# Mutating a minibinder against a bacterial rubrerythrin family protein

The starting design is a helical minibinder of 93 residues, modelled with its second and third helices lying against a helical face of the target, a bacterial rubrerythrin family protein. Every structure here, and every rise, fall or lack of change in binding, is a computational estimate rather than a measurement.

Target sequence: MKKTKYSGTQTEKNLEAAFAGESQARNKYTYFASRAKKDGFEQIAAIFQQTADNEKEHAKLWYKELHDGIGTTAENLLDAAEGENYEWTDMYEGFAKTAEEEGFTALAAKFRLVAAIEKRHEERYRALLKNIETAQVFEKSEVKVWECRNCGHIVVGTKAPEICPTCAHPKSYFEVHVDNF

Starting binder: QTLQESFDEFVAELEKMEESDDETTQFMAFVLYVGAGHVMFSIDFESEEEMKADILELFQIVKPFLSDADFDEILRRANQFIDKQYGIKKAAQ

A model of the two together, with the target as the first chain:
């Protein structure tokens, strides 16, 4: 864990609690917005959603204090991968075992299903991190099909083009194309 | 139609299943919701064939809790959603 000027203080704990509370409220208000819409209250639904968006911005303020800003993409990929690893190896398996002991076997299965997804998330984040570390985001060792995220232009080669020949968007818009046939 | 709009429609169908008094139907809705989320997360990185294989593997976790008929039904609905999402992605090219 990166140290900040708040490390070891009660203010650090308060910032952690604020971030968690804002994050929980943000999620909860999106559920309330969905229910309000289903109940026929469009204005109320919009207010819940707007408030959720505000809570998301509040959470970001506290996150930045806790971590001295937002890390680089490589730092954030590693942080995300480590978080996902903890969730599927320790947290959800422990919760599933406790749920079984307490007689909540269907919930235990739900915890384990979610854990399996978190494992897939970790694997993806580590693969993306490896691509950054080996300079293979926009260049591959094999010929690949590349697709512009803006317009869908397709290019075949070992490298994404510097400029999309269709829409003129830069290389940062290209990704390896995945085709279902 | 966008990928998000199609996902939102699928979720609305699952919410109707959640309203059922039948606990197995509610459980199936949960499993399908998690599967749909995985599809949304992975669609930029996996082919349709890979996605269907992933979903089949993930659903094995819950197979012991479902009859063969119910297991076949969640696979059918998940594969139908996958077909739709990949169709939308292909049409946007």
């Amino acid at each position: 864990m990166k140290k900040t000027k708040y490390s070891g203080t009660q203010t650090e704990k308060n910032l952690e609690a604020a971030f968690a509370g804002e994050s929980q409220a943000r999620n909860k208000y999106t559920y309330f917005a969905s229910r309000a819409k289903k109940d026929g209250f469009e204005q109320i639904a919009a207010i819940f959603q707007q408030t959720a968006d505000n809570e998301k911005e509040h959470a970001k303020l506290w996150y930045k204090e806790l971590h001295d800003g937002i890390g680089t993409t490589a730092e954030n990929l590693l942080d995300a991968a480590e978080g996902e690893n903890y969730e599927w190896t320790d947290m959800y398996e422990g919760f599933a075992k406790t749920a079984e002991e307490e007689g909540f076997t269907a919930l235990a299965a739900k915890f384990r299903l979610v854990a399996a997804i978190e494992k897939r998330h970790e694997e993806r984040y580590r693969a993306l991190l490896k691509n950054i570390e080996t300079a293979q985001v926009f260049e591959k060792s094999e010929v690949k099909v590349w697709e512009c995220r803006n317009c869908g232009h397709i290019v075949v080669g070992t490298k994404a083009p510097e400029i999309c020949p269709t829409c003129a968007h830069p290389k940062s818009y290209f990704e390896v194309h995945v085709d279902n046939f | 139609q966008t990928l998000q709009e199609s996902f939102d429609e699928f979720v609305a169908e699952l919410e109707k299943m959640e309203e059922s008094d039948d606990e197995t139907t509610q459980f199936m809705a949960f499993v399908l919701y998690v599967g749909a989320g995985h599809v949304m997360f992975s669609i930029d990185f996996e082919s349709e064939e890979e996605m269907k294989a992933d979903i089949l593997e993930l659903f094995q976790i819950v197979k012991p809790f479902l009859s063969d008929a119910d297991f076949d039904e969640i696979l059918r609905r998940a594969n139908q959603f996958i077909d739709k999402q990949y169709g939308i992605k292909k049409a946007a090219q």

Binder residues F30, V31, V34, L58, I61 and V62 cover a hydrophobic strip around the target's L113 and I117. At one end, binder F27 and F65 meet target A109, and at the other, binder F41 and F45 meet target R124. Salt bridges join binder D54 and E57 to target R120, binder E46 to target R124, and binder E19 to target K38.

Each variant is made from the running best, initially this design, and compared with it. All mutations are in the binder.

## F65E

Binder F65, in helix 3, rests against target A109. With F65E on the binder, predicted binding is far down against the running best, and the variant cannot be placed reliably on the target. In this sequence background, the ring may supply nonpolar contact that is hard to spare. The starting design stays.

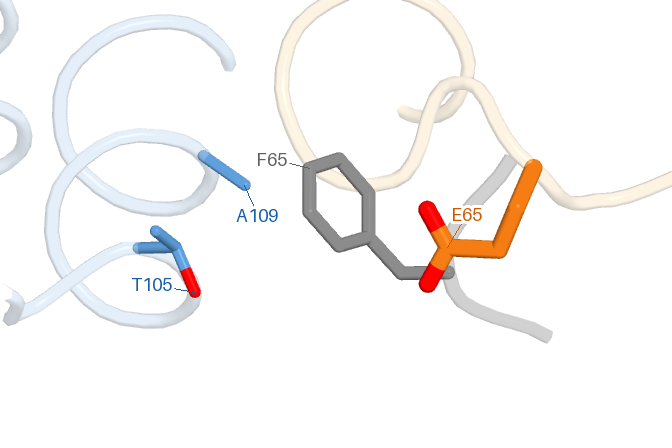
F65E laid onto the earlier design's pose, with the old side chain gray, the new one orange and target T105 and A109 blue. In every panel, a dashed line is a polar contact in that particular model; the text follows the consensus of the predictions, so the two can differ.

## F41Q+D54W+Y86Q

Binder F41 lies against target H121, R124 and Y125, binder D54 pairs with target R120, and Y86 in helix 4 has no consistent partner. When all three are mutated, modelled binding drops steeply, and the variant is discarded. No dependable pose emerges. Losing both an aromatic contact and a salt bridge could explain this, but their effects cannot be separated.

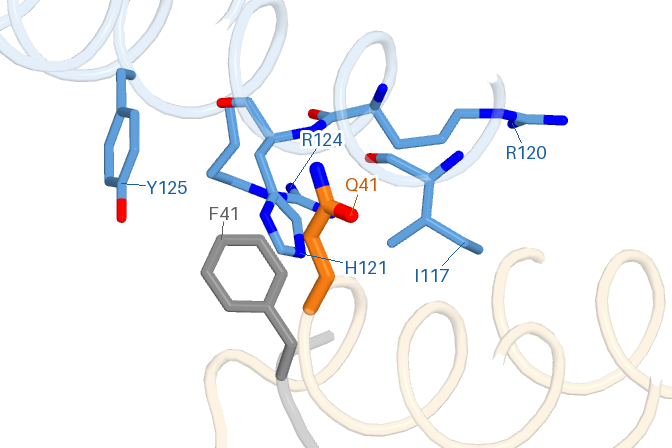
F41Q laid onto the earlier design's pose, near target H121, R124 and Y125.

## V34Y+F41Y+S42Y

Tyrosines replace three residues of binder helix 2: V34, which touches target L113 and I117, F41, beside target H121, R124 and Y125, and S42, which grazes target R124. Predicted binding is far worse than that of the running best, which is kept. The binding geometry becomes uncertain, perhaps because the added bulk crowds the interface.

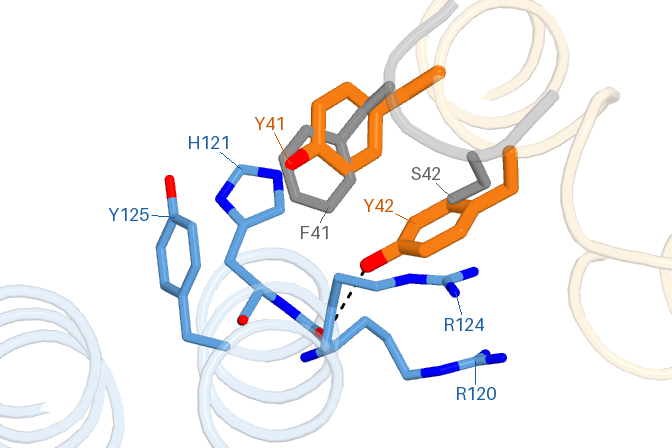
F41Y and S42Y with target R120, H121, R124 and Y125.

## D44N+F45E+E48T

In the binder loop after helix 2, F45 contacts target R124 and L128, while nearby binder D44 and E48 make no lasting contact. D44N+F45E+E48T is a large loss for predicted binding and is set aside. The model finds no convincing placement. Removing the ring is one plausible cause, though the other mutations may also disturb the loop.

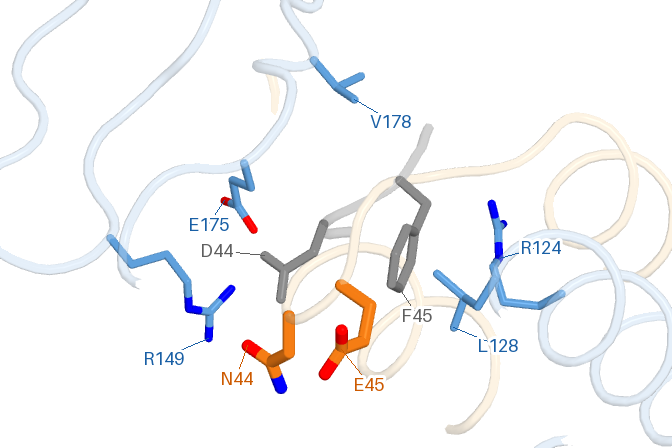
F45E and D44N laid onto the earlier design's pose, with target R124, L128, R149, E175 and V178.

## F41T

A small, polar threonine replaces the binder ring that meets target H121, R124 and Y125. With F41T, computed binding is down against the running best, so F41 stays.

T41 makes a backbone hydrogen bond to target R124, and binder S42 also hydrogen-bonds to that arginine. Binder L58 trades target A116 for L113. The new bonds apparently fail to make up for the missing ring.

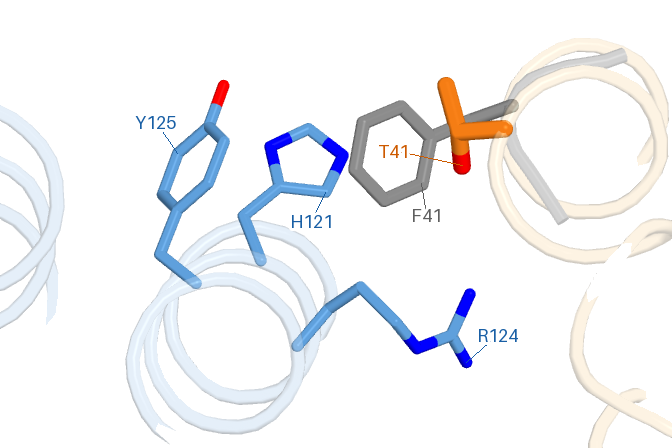
F41T with target H121, R124 and Y125.

## E48A

Binder E48, at the start of helix 3, has no regular contact with the target. With alanine there, binding drops sharply in the model, and the mutation is not kept. The variant has no trustworthy pose, and the contacts do not explain why.

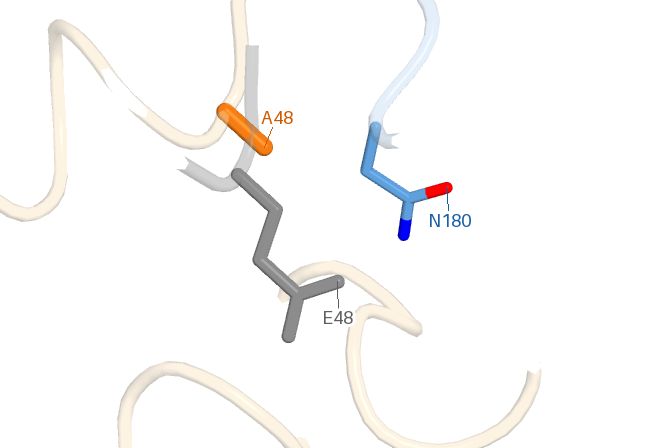
E48A laid onto the earlier design's pose, near target N180.

## F41H

Histidine puts a smaller, polar ring where binder F41 meets target H121, R124 and Y125. Predicted binding after F41H is better than that of the running best, and this variant takes its place.

H41 forms a backbone hydrogen bond to target R124, and binder S42 hydrogen-bonds to the same residue, while binder E46 loses its salt bridge there. Binder F27 gains contact with target A106, and binder L58 with target R120. Threonine produces the same kinds of hydrogen bond, so these alone cannot explain the gain. A flat, polar ring may suit the surroundings of the arginine better than either phenylalanine or a short, branched side chain.

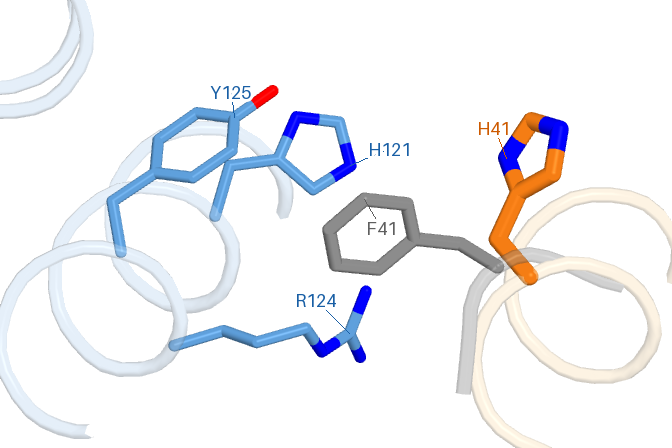
F41H with target H121, R124 and Y125.

## K90E

In the running best, binder K90 in helix 4 leans on target F181. Reversing its charge with K90E is predicted to be about neutral for binding, and the variant is not adopted. E90 has no persistent target contact, which suggests that the lysine's contact contributes little.

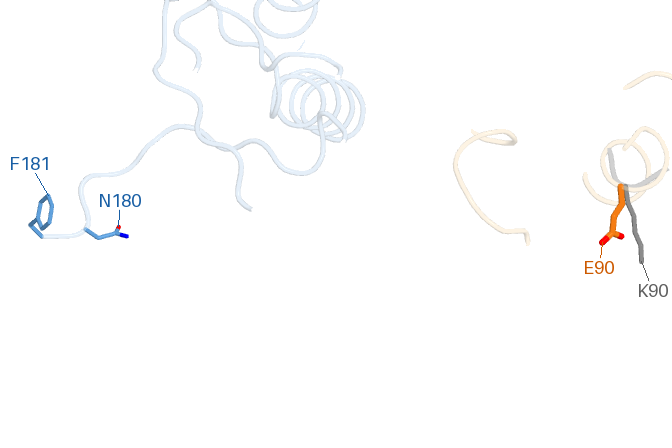
K90E with target N180 and F181.

## E46M+F65E+K90E

Binder E46 now only brushes target V178, binder F65 covers target T105 and A109, and binder K90 meets target F181. With these three mutations, predicted binding is up against the running best. All are carried forward alongside F41H.

M46 still only brushes target V178, E65 lies against target A109, and E90 grazes target N180. These contacts offer no clear explanation. F65E alone is strongly unfavorable in the starting design, so its effect seems to depend on the other residues present. E46M is not tested alone and cannot be given the credit.

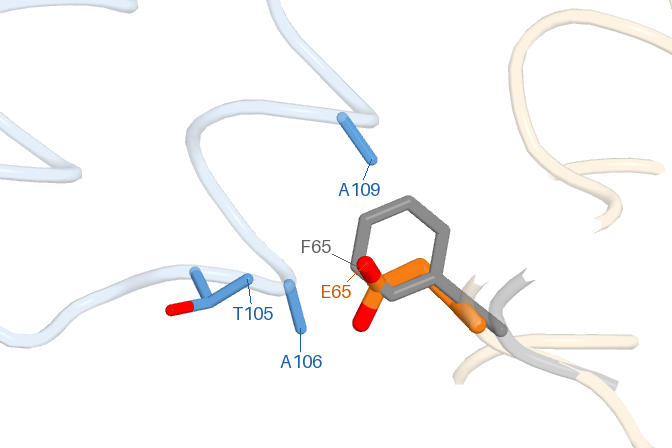
F65E with target T105, A106 and A109.

## F27M+V34Y+F45D

Binder F27 spans target A106, A109 and K110, binder V34 sits on target L113 and I117, and binder F45 rests on target R124. On trying these mutations together, modelled binding falls steeply, and the running best stands.

M27 loses target A109, Y34 shifts from target L113 to V114, and binder H38 loses target I117. D45 gains a salt bridge to target R124 and binder F30 reaches target L113, but these seem too little to offset the disturbed packing.

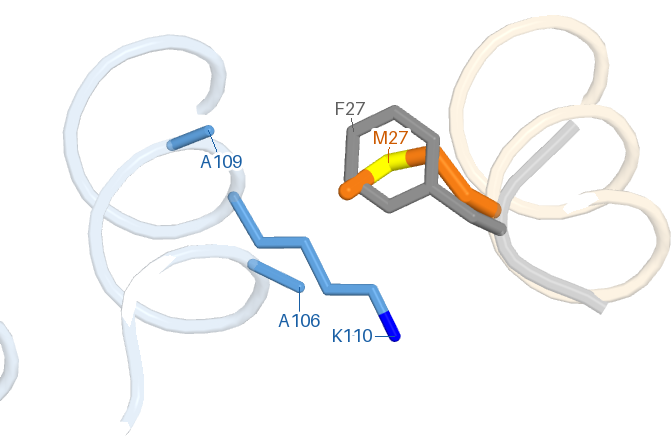
F27M with target A106, A109 and K110.

## S47T

Binder loop residue S47 skims target V178, D179 and N180. Predicted binding after S47T is on par with that of the running best, so serine stays. Threonine, larger by a methyl group, settles against target N180, but this peripheral contact appears to add little.

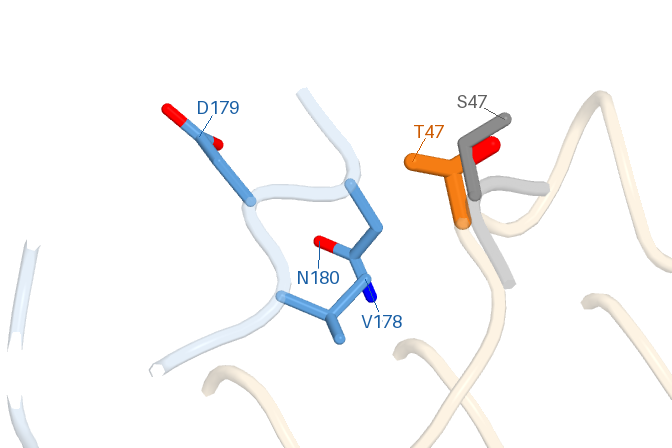
S47T with target V178, D179 and N180.

## F27L+H38D+D54E

Binder F27 touches target A106, A109 and K110, binder H38 lies against target I117 and R120, and binder D54 pairs with that arginine. F27L+H38D+D54E is a large loss for computed binding and is dropped.

L27 keeps only target K110 and D38 only target I117, while E54 preserves the salt bridge. Binder F30 gains target L113, but binder E19, V62 and E65 lose target K38, L113 and A109, respectively. Smaller side chains at 27 and 38 may loosen the whole fit, though no single mutation can be blamed.

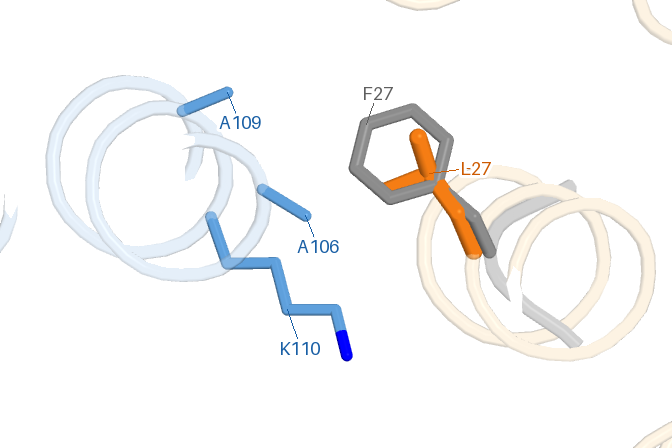
F27L with target A106, A109 and K110.

## E48K

Binder E48 makes only glancing contact with target N180 in the running best. With E48K, predicted binding is essentially flat, and glutamate is retained. K48 finds no stable partner on the target, so a negative charge here seems unnecessary in this background.

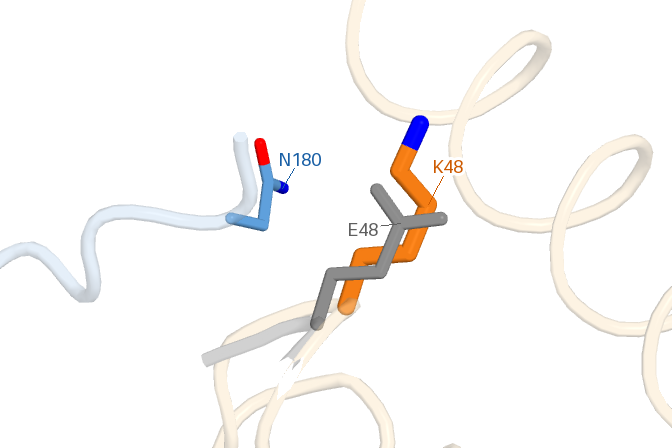
E48K with target N180.

## I61A

Binder I61, in helix 3, nestles against target R112 and L113. When it is trimmed to alanine, binding drops heavily in the model, so isoleucine stays. A61 still touches target L113 but no longer reaches R112. The larger side chain probably fills the space between the leucine and the arginine's nonpolar stem.

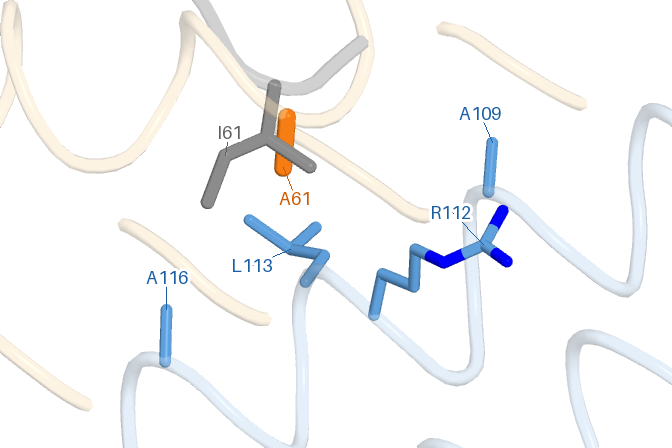
I61A with target A109, R112, L113 and A116.

## M46R

Binder M46 has just a light contact with target V178. Predicted binding after M46R is far worse than that of the running best, and methionine is kept. No reliable pose is found. Repulsion from target R120 and R124 is a possible cause, since both glutamate and methionine are accommodated here.

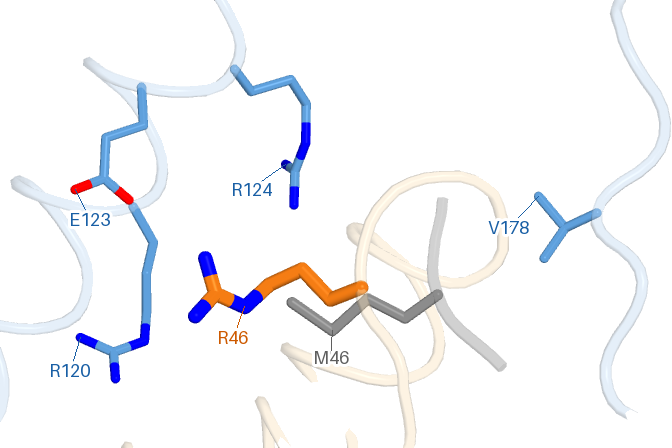
M46R laid onto the earlier design's pose, with target R120, E123, R124 and V178.

## F30L+D54W+Y86L

Binder F30 contacts target K110, binder D54 forms a salt bridge with target R120, and binder Y86 now rests on target N180. The combination is a large loss for predicted binding and is not carried forward. Its placement on the target is unresolved. Both variants containing D54W fare badly, consistent with a useful salt bridge, but both also change Y86 and remove a phenylalanine.

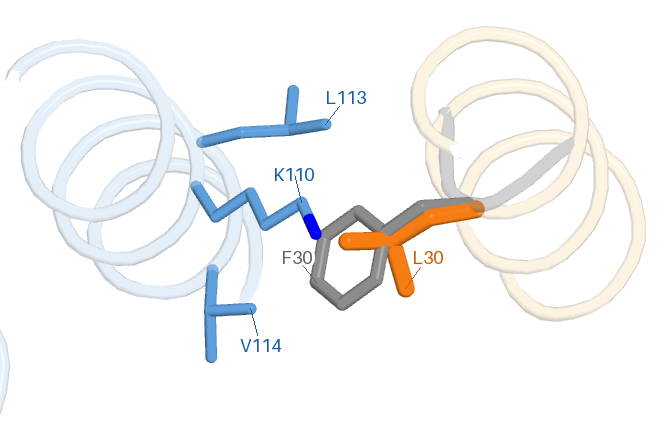
F30L laid onto the earlier design's pose, with target K110, L113 and V114.

## E19M+S42A+E48F

Nonpolar residues replace binder E19, which pairs with target K38, binder S42, which hydrogen-bonds to target R124, and binder E48, which skims target N180. Computed binding is far down against the running best, which stays. The model settles on no credible arrangement. Losing the salt bridge and hydrogen bond may be responsible, although the change at 48 could also matter.

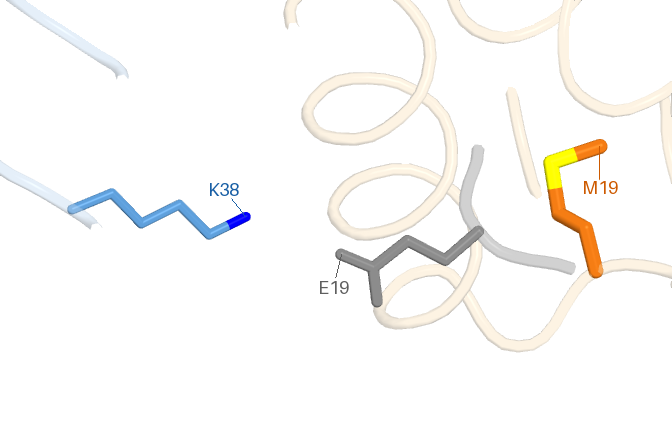
E19M laid onto the earlier design's pose, near target K38.

## The resulting design

The best design overall carries F41H+E46M+F65E+K90E. It is predicted to bind far better than the starting design, and its interface is modelled with confidence.

Final binder: QTLQESFDEFVAELEKMEESDDETTQFMAFVLYVGAGHVMHSIDFMSEEEMKADILELFQIVKPELSDADFDEILRRANQFIDKQYGIKEAAQ

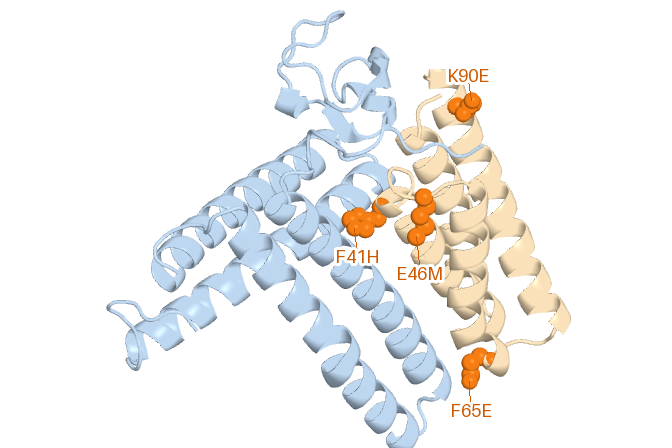
The final complex, with the target pale blue, the binder pale orange and the side chains that differ from the start as orange spheres.

## What this target wants from a binder

The predictions favor close hydrophobic cover of the target strip from A109 through L113 to I117, supplied by binder F27, V31, V34, L58, I61 and V62. The clearest evidence is at 61, where isoleucine does far better than alanine. Variants with a nonaromatic residue at 27 or a tyrosine at 34 also fare badly, though always alongside other mutations.

Around that strip, the favored design complements the target's positive charges. Binder D54 and E57 pair with target R120, with binder H38 alongside. Binder E19 pairs with target K38, and binder S42 and F45 offer target R124 a hydroxyl and a ring. At binder position 41, histidine is preferred to phenylalanine, and threonine does worse than either.

The predictions argue against arginine at binder position 46 and, less directly, against removing the acids at 19 and 54. They support M46, E65 and E90 only as a set added to H41. Single changes at 47 and 90 make little difference, but sparse contact does not make a position safe to mutate: binder position 48 accepts lysine in one background and fares very poorly with alanine in another.